# Side-Chain Recognition Between a Nanobody and a MarR Family Regulator

The target, a MarR family transcriptional regulator: MNDSTLCPRFEKGMKFFSQRWTALIIYQLFSGSQRFCTLESSLPVSGRLLSERLKELELEGIVERKVFPETPVRIEYSLTQKGFALEAIIRGIEEWSQEWIELEE

The starting binder, a nanobody: EVQLVESGGGLVKPGGSLRLSCAASGFAFSDSDNFWFRQAPGKEREFVSAILFDDSTMYADSVKGRFTISRDNAKNSLYLQMNSLRAEDTAVYYCVTLAFTNDRFFDYWGQGTLVTVSS

Predicted starting complex, target first:
């Protein structure tokens, strides 16, 4: 038995989720819209990498970026419908990890 | 260093037109959100227009249909075409960019260019 082809869309999806922090950023947004500084303080991620990941997520249609032209400018990030479609998947990984992953001493 | 230099302000009669320019150095406009704000004497700064990194645009209700924001990535320049000018448009106009520096987002402001709409 063999599978000689892999769906190109599935390959692209897997490559996307292999990027560090992508799934955890999405996870943080399940609770609602957040500002950049809130996301940065919630994850051990550099501001530069967080910024790069959020731009990628916005371009993929997973994250919505709302710009409030205040002084200073305020930006909030939230999940789109496409982003929320990932909730069951990411919570499944969380549940699997809680059952099967041992923390190092 | 991030620098923003506005130009194109001046005196114009009501109904006239002006084109404001903003030249940027120290970063690329193509990867940032860019704004025009204005401040009339004795008033708070107010939003005029924005062009975001994905090229989507925003306008204050008071300028919709009269002002057009644009960006030329090759020249690293931001523009505001102002038509059908009114006395209420008299203000110092500021070029503003949201830039990422030192692990944080920061809104950088130019020095401003004065637009006077008067008979």
């Amino acid at each position: 038995m063999n599978d000689s082809t892999l769906c190109p869309r599935f390959e692209k999806g897997m490559k996307f989720f292999s990027q560090r922090w992508t799934a955890l950023i999405i996870y943080q947004l399940f609770s609602g819209s957040q500002r950049f500084c809130t996301l940065e303080s919630s994850l051990p991620v550099s501001g530069r990498l967080l910024s790069e990941r959020l731009k990628e997520l916005e371009l993929e249609g997973i994250v919505e970026r709302k710009v409030f032209p205040e002084t200073p400018v305020r930006i909030e990030y939230s999940l789109t419908q496409k982003g929320f479609a990932l909730e069951a998947i990411i919570r499944g990984i969380e549940e699997w990890s809680q059952e099967w992953i041992e923390l190092e001493e | 260093e991030v620098q923003l230099v506005e130009s194109g302000g001046g005196l114009v009669k009501p109904g006239g037109s002006l084109r404001l320019s903003c030249a940027a150095s120290g970063f690329a406009f193509s990867d940032s959100d860019n704004f025009w704000f204005r401040q009339a004497p004795g008033k708070e700064r107010e939003f005029v227009s924005a062009i975001l990194f994905d090229d989507s645009t925003m306008y204050a209700d008071s300028v919709k249909g009269r002002f057009t924001i644009s960006r030329d990535n090759a020249k690293n320049s931001l523009y505001l075409q102002m038509n059908s000018l009114r006395a209420e448009d008299t203000a110092v106009y500021y070029c503003v960019t949201l830039a990422f520096t030192n692990d944080r987002f920061f809104d950088y402001w130019g020095q401003g260019t004065l637009v006077t709409v008067s008979s």

The site spans a helical surface, including target Phe36, Ser51, Lys55 and Glu58, and two strands carrying target Arg65, Val67 and Ile75. The loop between the strands presents target Pro69, Pro72 and Val73.

Numbering is sequential along each chain, and residues belong to the binder unless marked as the target's. Every structure and binding outcome here comes from computation rather than experiment. Each trial is compared with the parent sequence, the best design up to that point.

## Trial 1: L52N

In the L52N variant, the binder's predicted hold on the target is weaker. Leu52 in CDR2 rests against target Val67, whereas the variant has no reliable pose. A polar amide is probably a poor partner for valine's hydrocarbon side chain.

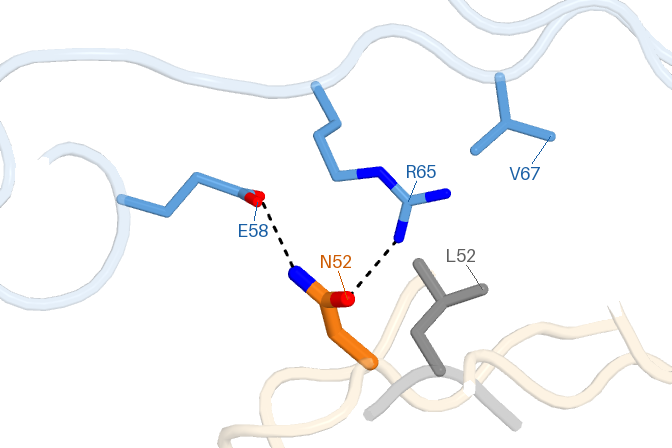
L52N, with the old side chain in gray, the new one in orange, and target Glu58, Arg65 and Val67 in blue. Here and below, any dashes link polar atoms that lie close in one sampled model; the description keeps to bonds found in a majority of the models.

## Trial 2: D33N and L52Q

With D33N and L52Q, interaction with the target is expected to be disfavored. Asp33 in CDR1 forms a salt bridge with target Arg65, which neutral asparagine cannot reproduce, and glutamine makes the partner of target Val67 polar. The variant cannot be placed with confidence, and either change could be responsible.

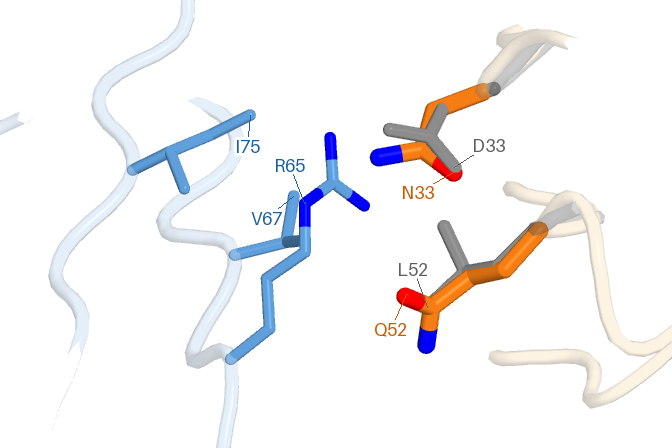
L52Q and D33N laid onto the parent's pose, with target Arg65, Val67 and Ile75.

## Trial 3: F35L

Should F35L be made, recognition is predicted to deteriorate. Phe35 in CDR1 lies across target Val67 and Val73. No dependable pose emerges with leucine, which stays hydrophobic but may be too small to span both valines.

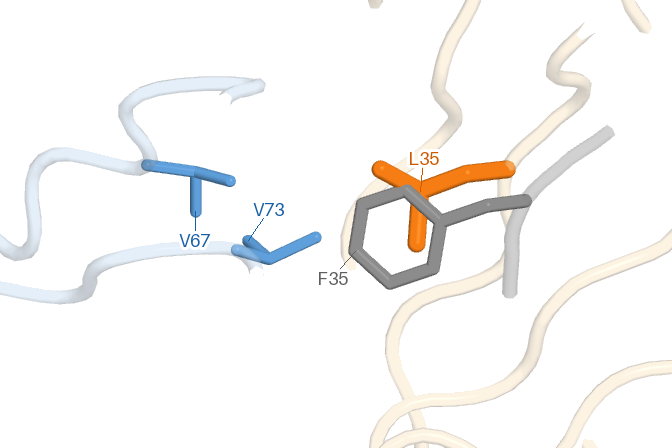
F35L beside target Val67 and Val73.

## Trial 4: F53Y

Owing to F53Y, the modelled complex strengthens. Phe53 in CDR2 lies against target Glu58 and Arg65. Tyrosine keeps both contacts, reaches target Lys55 and hydrogen-bonds to target Glu58, suggesting that this charged patch welcomes a donor. The change enters the parent sequence.

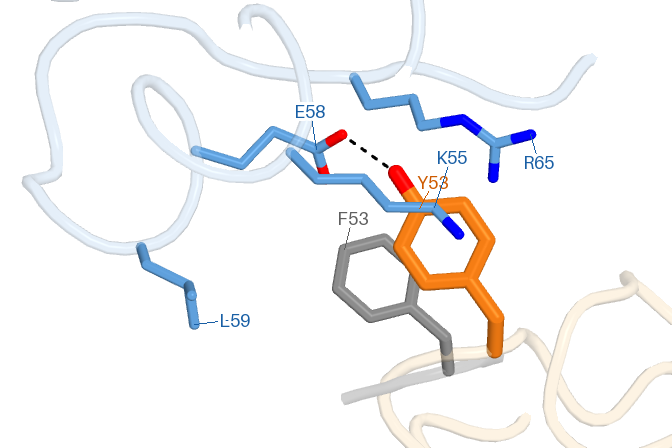
F53Y among target Lys55, Glu58, Leu59 and Arg65.

## Trial 5: F105P

With F105P, predicted binding stays about where it was. Proline at this CDR3 position touches target Phe36 as phenylalanine does, so the aromatic ring appears dispensable. Around target Arg48, Phe100 loses contact and Asp103 trades a hydrogen bond for packing. The parent sequence keeps Phe105.

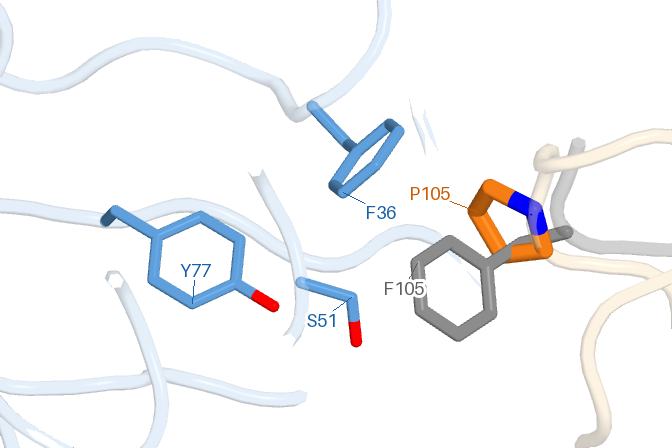
F105P with target Phe36, Ser51 and Tyr77.

## Trial 6: M58A and R104L

The computed verdict on M58A with R104L is strongly unfavorable. Met58 in CDR2 leans on target Pro69, while Arg104 in CDR3 has no steady partner. Alanine plausibly falls short of the proline, but the variant has no reliable pose, and a cost from R104L cannot be excluded.

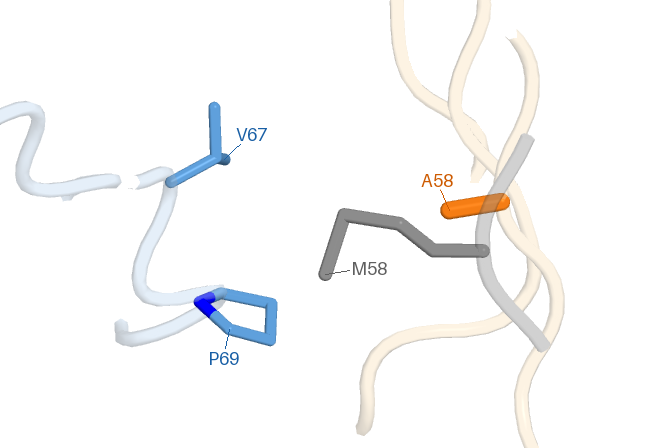
M58A near target Val67 and Pro69.

## Trial 7: D33E and Y53W

In the variant with D33E and Y53W, the binder's predicted hold is far weaker. Asp33 and Tyr53 both meet target Arg65 in the parent, and no trustworthy pose remains once both are enlarged. Crowding is one possible cause, and loss of tyrosine's hydrogen bond to target Glu58 is another.

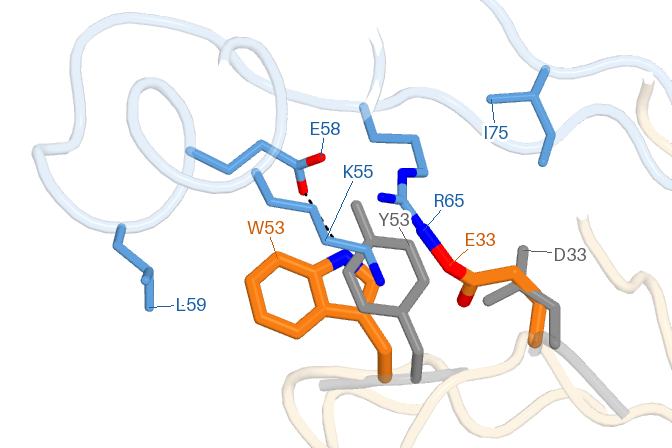
Y53W and D33E with target Lys55, Glu58, Leu59, Arg65 and Ile75.

## Trial 8: F35M and L98D

Under F35M and L98D, interaction is expected to be heavily disfavored. Phe35 and CDR3's Leu98 cover the hydrophobic patch of target Val67, Val73 and Ile75. The variant's placement is uncertain, but removing a ring and burying a carboxylate could both be costly here.

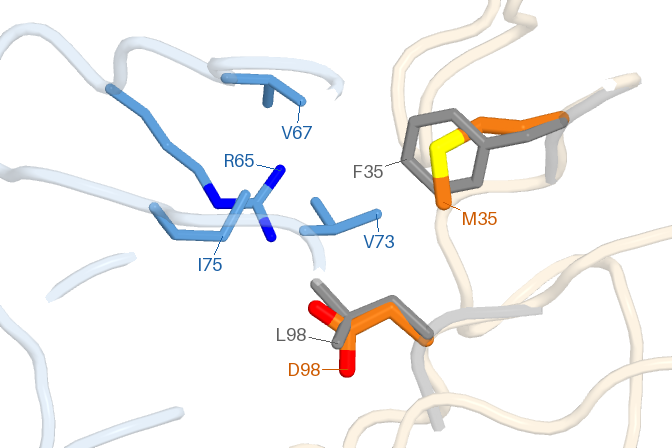
L98D and F35M laid onto the parent's pose, with target Arg65, Val67, Val73 and Ile75.

## Trial 9: D33W and F100D

Should D33W and F100D be made, predicted recognition deteriorates sharply. The pair removes the charge that meets target Arg65 and the CDR3 ring that covers target Phe36, Gly47, Arg48 and Ser51. No convincing pose results, and the two losses cannot be separated.

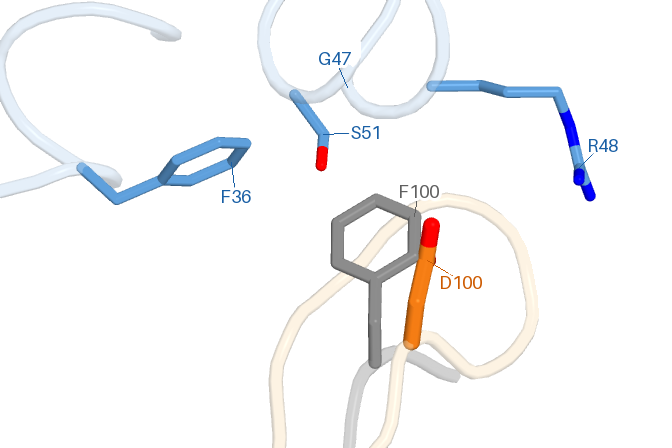
F100D with target Phe36, Gly47, Arg48 and Ser51.

## Trial 10: Y53R and F105L

Owing to Y53R and F105L together, the modelled complex strengthens. Arg53 replaces the hydrogen bond to target Glu58 with a salt bridge, which may outweigh the like charge of nearby target Arg65. Leu105 retains contact with target Phe36.

Elsewhere, Phe35 reaches target Pro69, while Asp103 meets target Ser46 and exchanges packing against target Gly47 for a hydrogen bond between backbones. Neither change is tested alone, and both join the parent sequence.

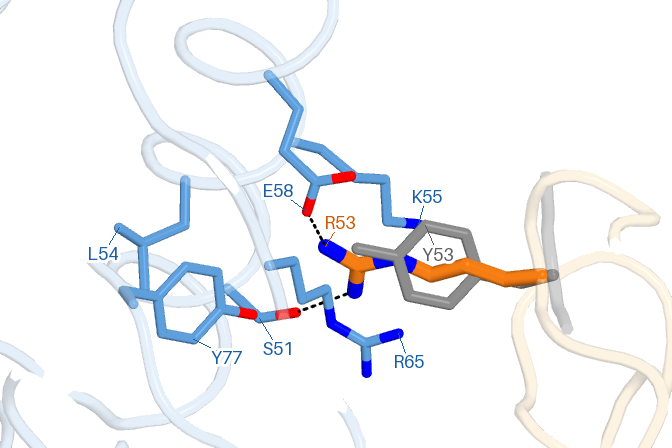
Y53R among target Ser51, Leu54, Lys55, Glu58, Arg65 and Tyr77.

## Trial 11: L98F

With L98F, predicted binding drops steeply. Phenylalanine touches target Val73 and Ile75 just as leucine does, but Phe35 and framework Phe37 lose target Pro69, and Asp103 loses its backbone bond to target Gly47. The larger ring may wedge the surfaces apart.

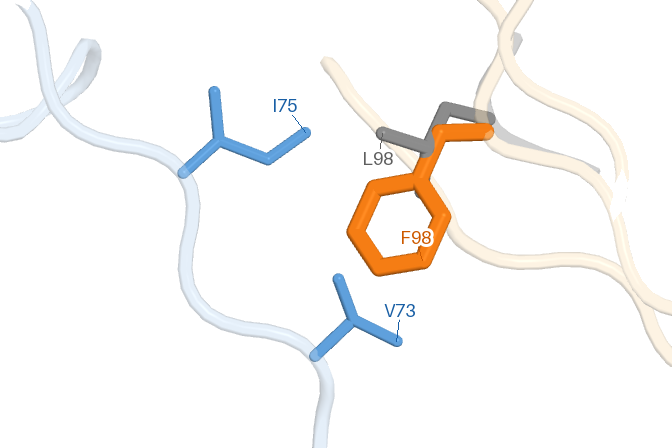
L98F beside target Val73 and Ile75.

## Trial 12: F35L and D107Y

For F35L with D107Y, the computed effect is strongly unfavorable. Leu35 only grazes target Val73, giving up target Val67 and Pro69. In CDR3, Tyr107 still lies against target Pro72 and Val73 but lacks aspartate's hydrogen bond to the latter's backbone. F35L is costly alone in an earlier parent, so it probably contributes.

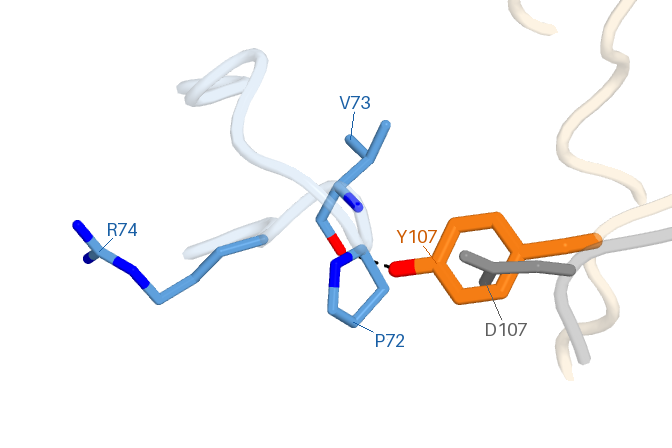
D107Y with target Pro72, Val73 and Arg74.

## Trial 13: D33E and L105I

In the variant with D33E and L105I, the predicted hold is much weaker. The parent's side chains meet target Arg65 and Phe36 respectively, but the variant has no dependable pose. Charge and hydrophobicity are conserved, which points toward geometry: glutamate's extra length, isoleucine's branching, or both.

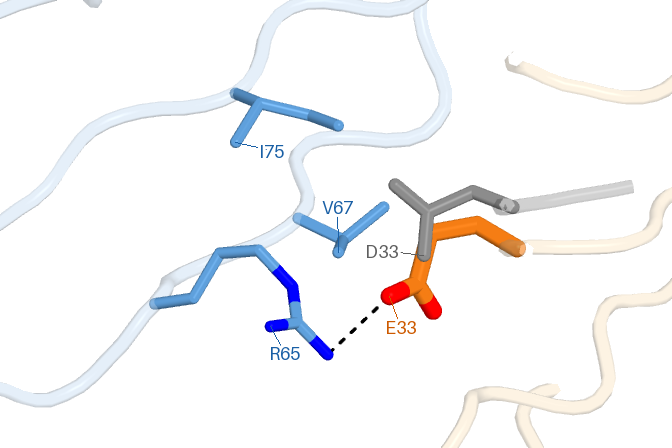
D33E with target Arg65, Val67 and Ile75.

## Trial 14: L52I and D107S

Under L52I and D107S, interaction is expected to be disfavored. Ile52 maintains contact with target Val67, whereas Ser107 lets go of target Pro72 and Val73, and Phe35 loses target Pro69. Serine's short reach is a plausible cause, though it is not tested alone.

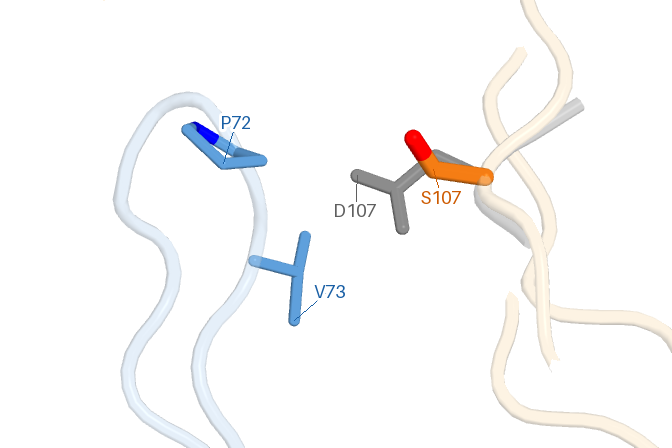
D107S near target Pro72 and Val73.

## Trial 15: F100H

Should F100H be made, recognition is predicted to deteriorate severely. Histidine keeps none of Phe100's steady contacts with the helical surface, and Asp103 loses its packing against target Ser46 and its backbone bond to target Gly47. A smaller, more polar ring appears to be a poor substitute.

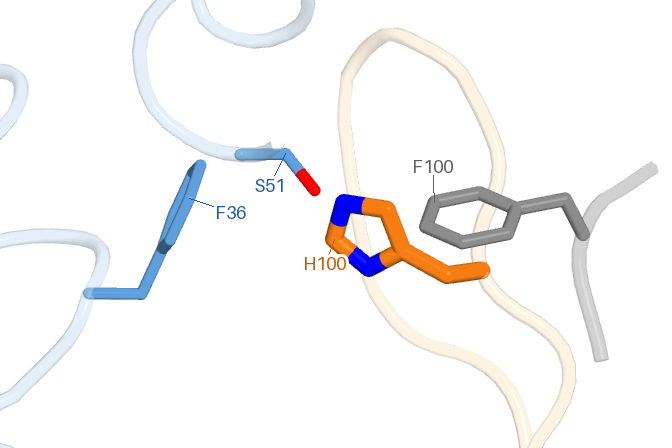
F100H with target Phe36 and Ser51, the old binder laid onto the new pose.

## Trial 16: F35I and L98V

Owing to F35I and L98V, the modelled complex weakens. Ile35 keeps target Val73 but loses target Val67 and Pro69, while Val98 still meets target Val73 and Ile75. Asp103 again sheds contacts. The smaller side chains probably fill the hydrophobic patch less completely.

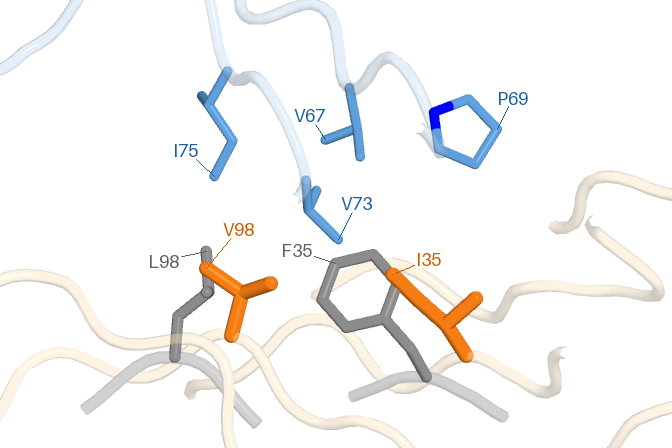
F35I and L98V with target Val67, Pro69, Val73 and Ile75.

## Trial 17: D107E

With D107E, predicted binding goes up. Glutamate preserves the contact with target Pro72 and the hydrogen bond to the backbone of target Val73, though it no longer packs against that valine. Arg53 gains a hydrogen bond to target Tyr77. The local contacts do not explain the gain, but the longer side chain may let the binder settle differently. Glu107 is carried forward.

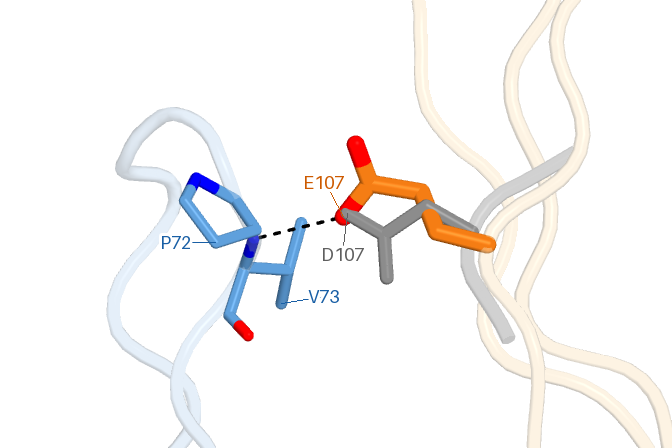
D107E beside target Pro72 and Val73.

## Trial 18: F100N

The computed verdict on F100N is unfavorable. Asparagine merely brushes target Phe36 and Ser51 and loses target Gly47 and Arg48, while Phe35 and Arg53 each give up a contact. A new salt bridge from Asp31 to target Lys55 apparently cannot compensate.

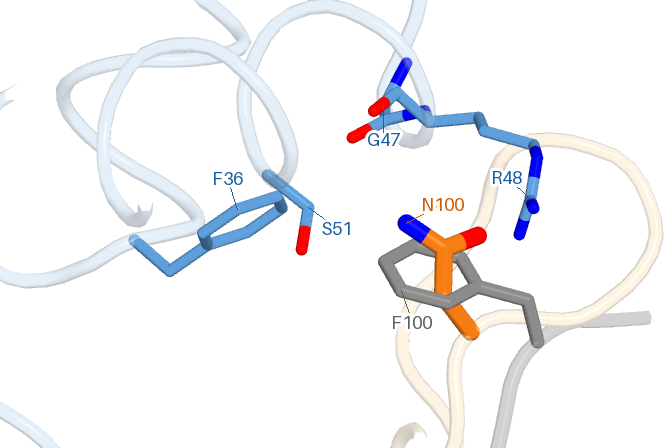
F100N with target Phe36, Gly47, Arg48 and Ser51.

## Trial 19: M58I and F100Q

In the variant with M58I and F100Q, the predicted hold is far weaker. Ile58 leaves target Pro69 and only skims target Val67, while Gln100 retains just target Phe36 and Ser51. Asp103 also approaches the like charge of target Glu40. Thinner packing in both regions probably contributes.

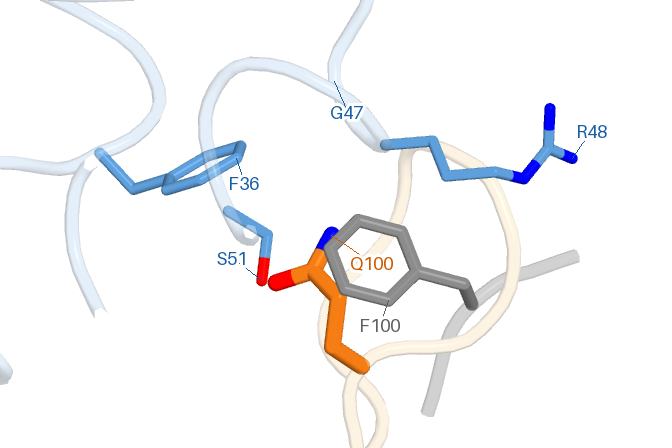
F100Q with target Phe36, Gly47, Arg48 and Ser51.

## The resulting design

The best design carries Arg53, Leu105 and Glu107 in place of the starting residues. It is predicted to bind far better than the start, with moderate confidence in the modelled interface.

Its sequence: EVQLVESGGGLVKPGGSLRLSCAASGFAFSDSDNFWFRQAPGKEREFVSAILRDDSTMYADSVKGRFTISRDNAKNSLYLQMNSLRAEDTAVYYCVTLAFTNDRLFEYWGQGTLVTVSS

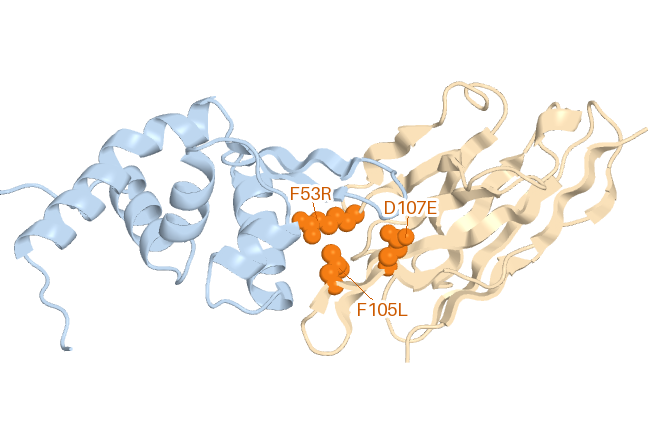
The final complex, with the target in pale blue, the binder in pale orange and side chains that differ from the start as orange spheres.

## What this target wants from a binder

On the target's strands and loop, the predictions favor closely fitted hydrophobic side chains: Phe35, Leu52, Met58 and Leu98, alongside the unvaried framework residues Phe37 and Phe47. On the helical surface they favor phenylalanine at binder position 100. Position 105 appears more tolerant, with phenylalanine, proline and leucine all reaching target Phe36.

The preferred polar partners are Asp33 for target Arg65, a hydrogen-bond donor or cation at position 53 for target Glu58, and glutamate at 107 for the backbone of target Val73.

The predictions argue against polar replacements at 52 and 100, smaller side chains at 35 and added bulk at 98. Every variant that replaces Asp33 or Met58, or removes the acid at 107, also fares worse, although that evidence comes only from paired changes.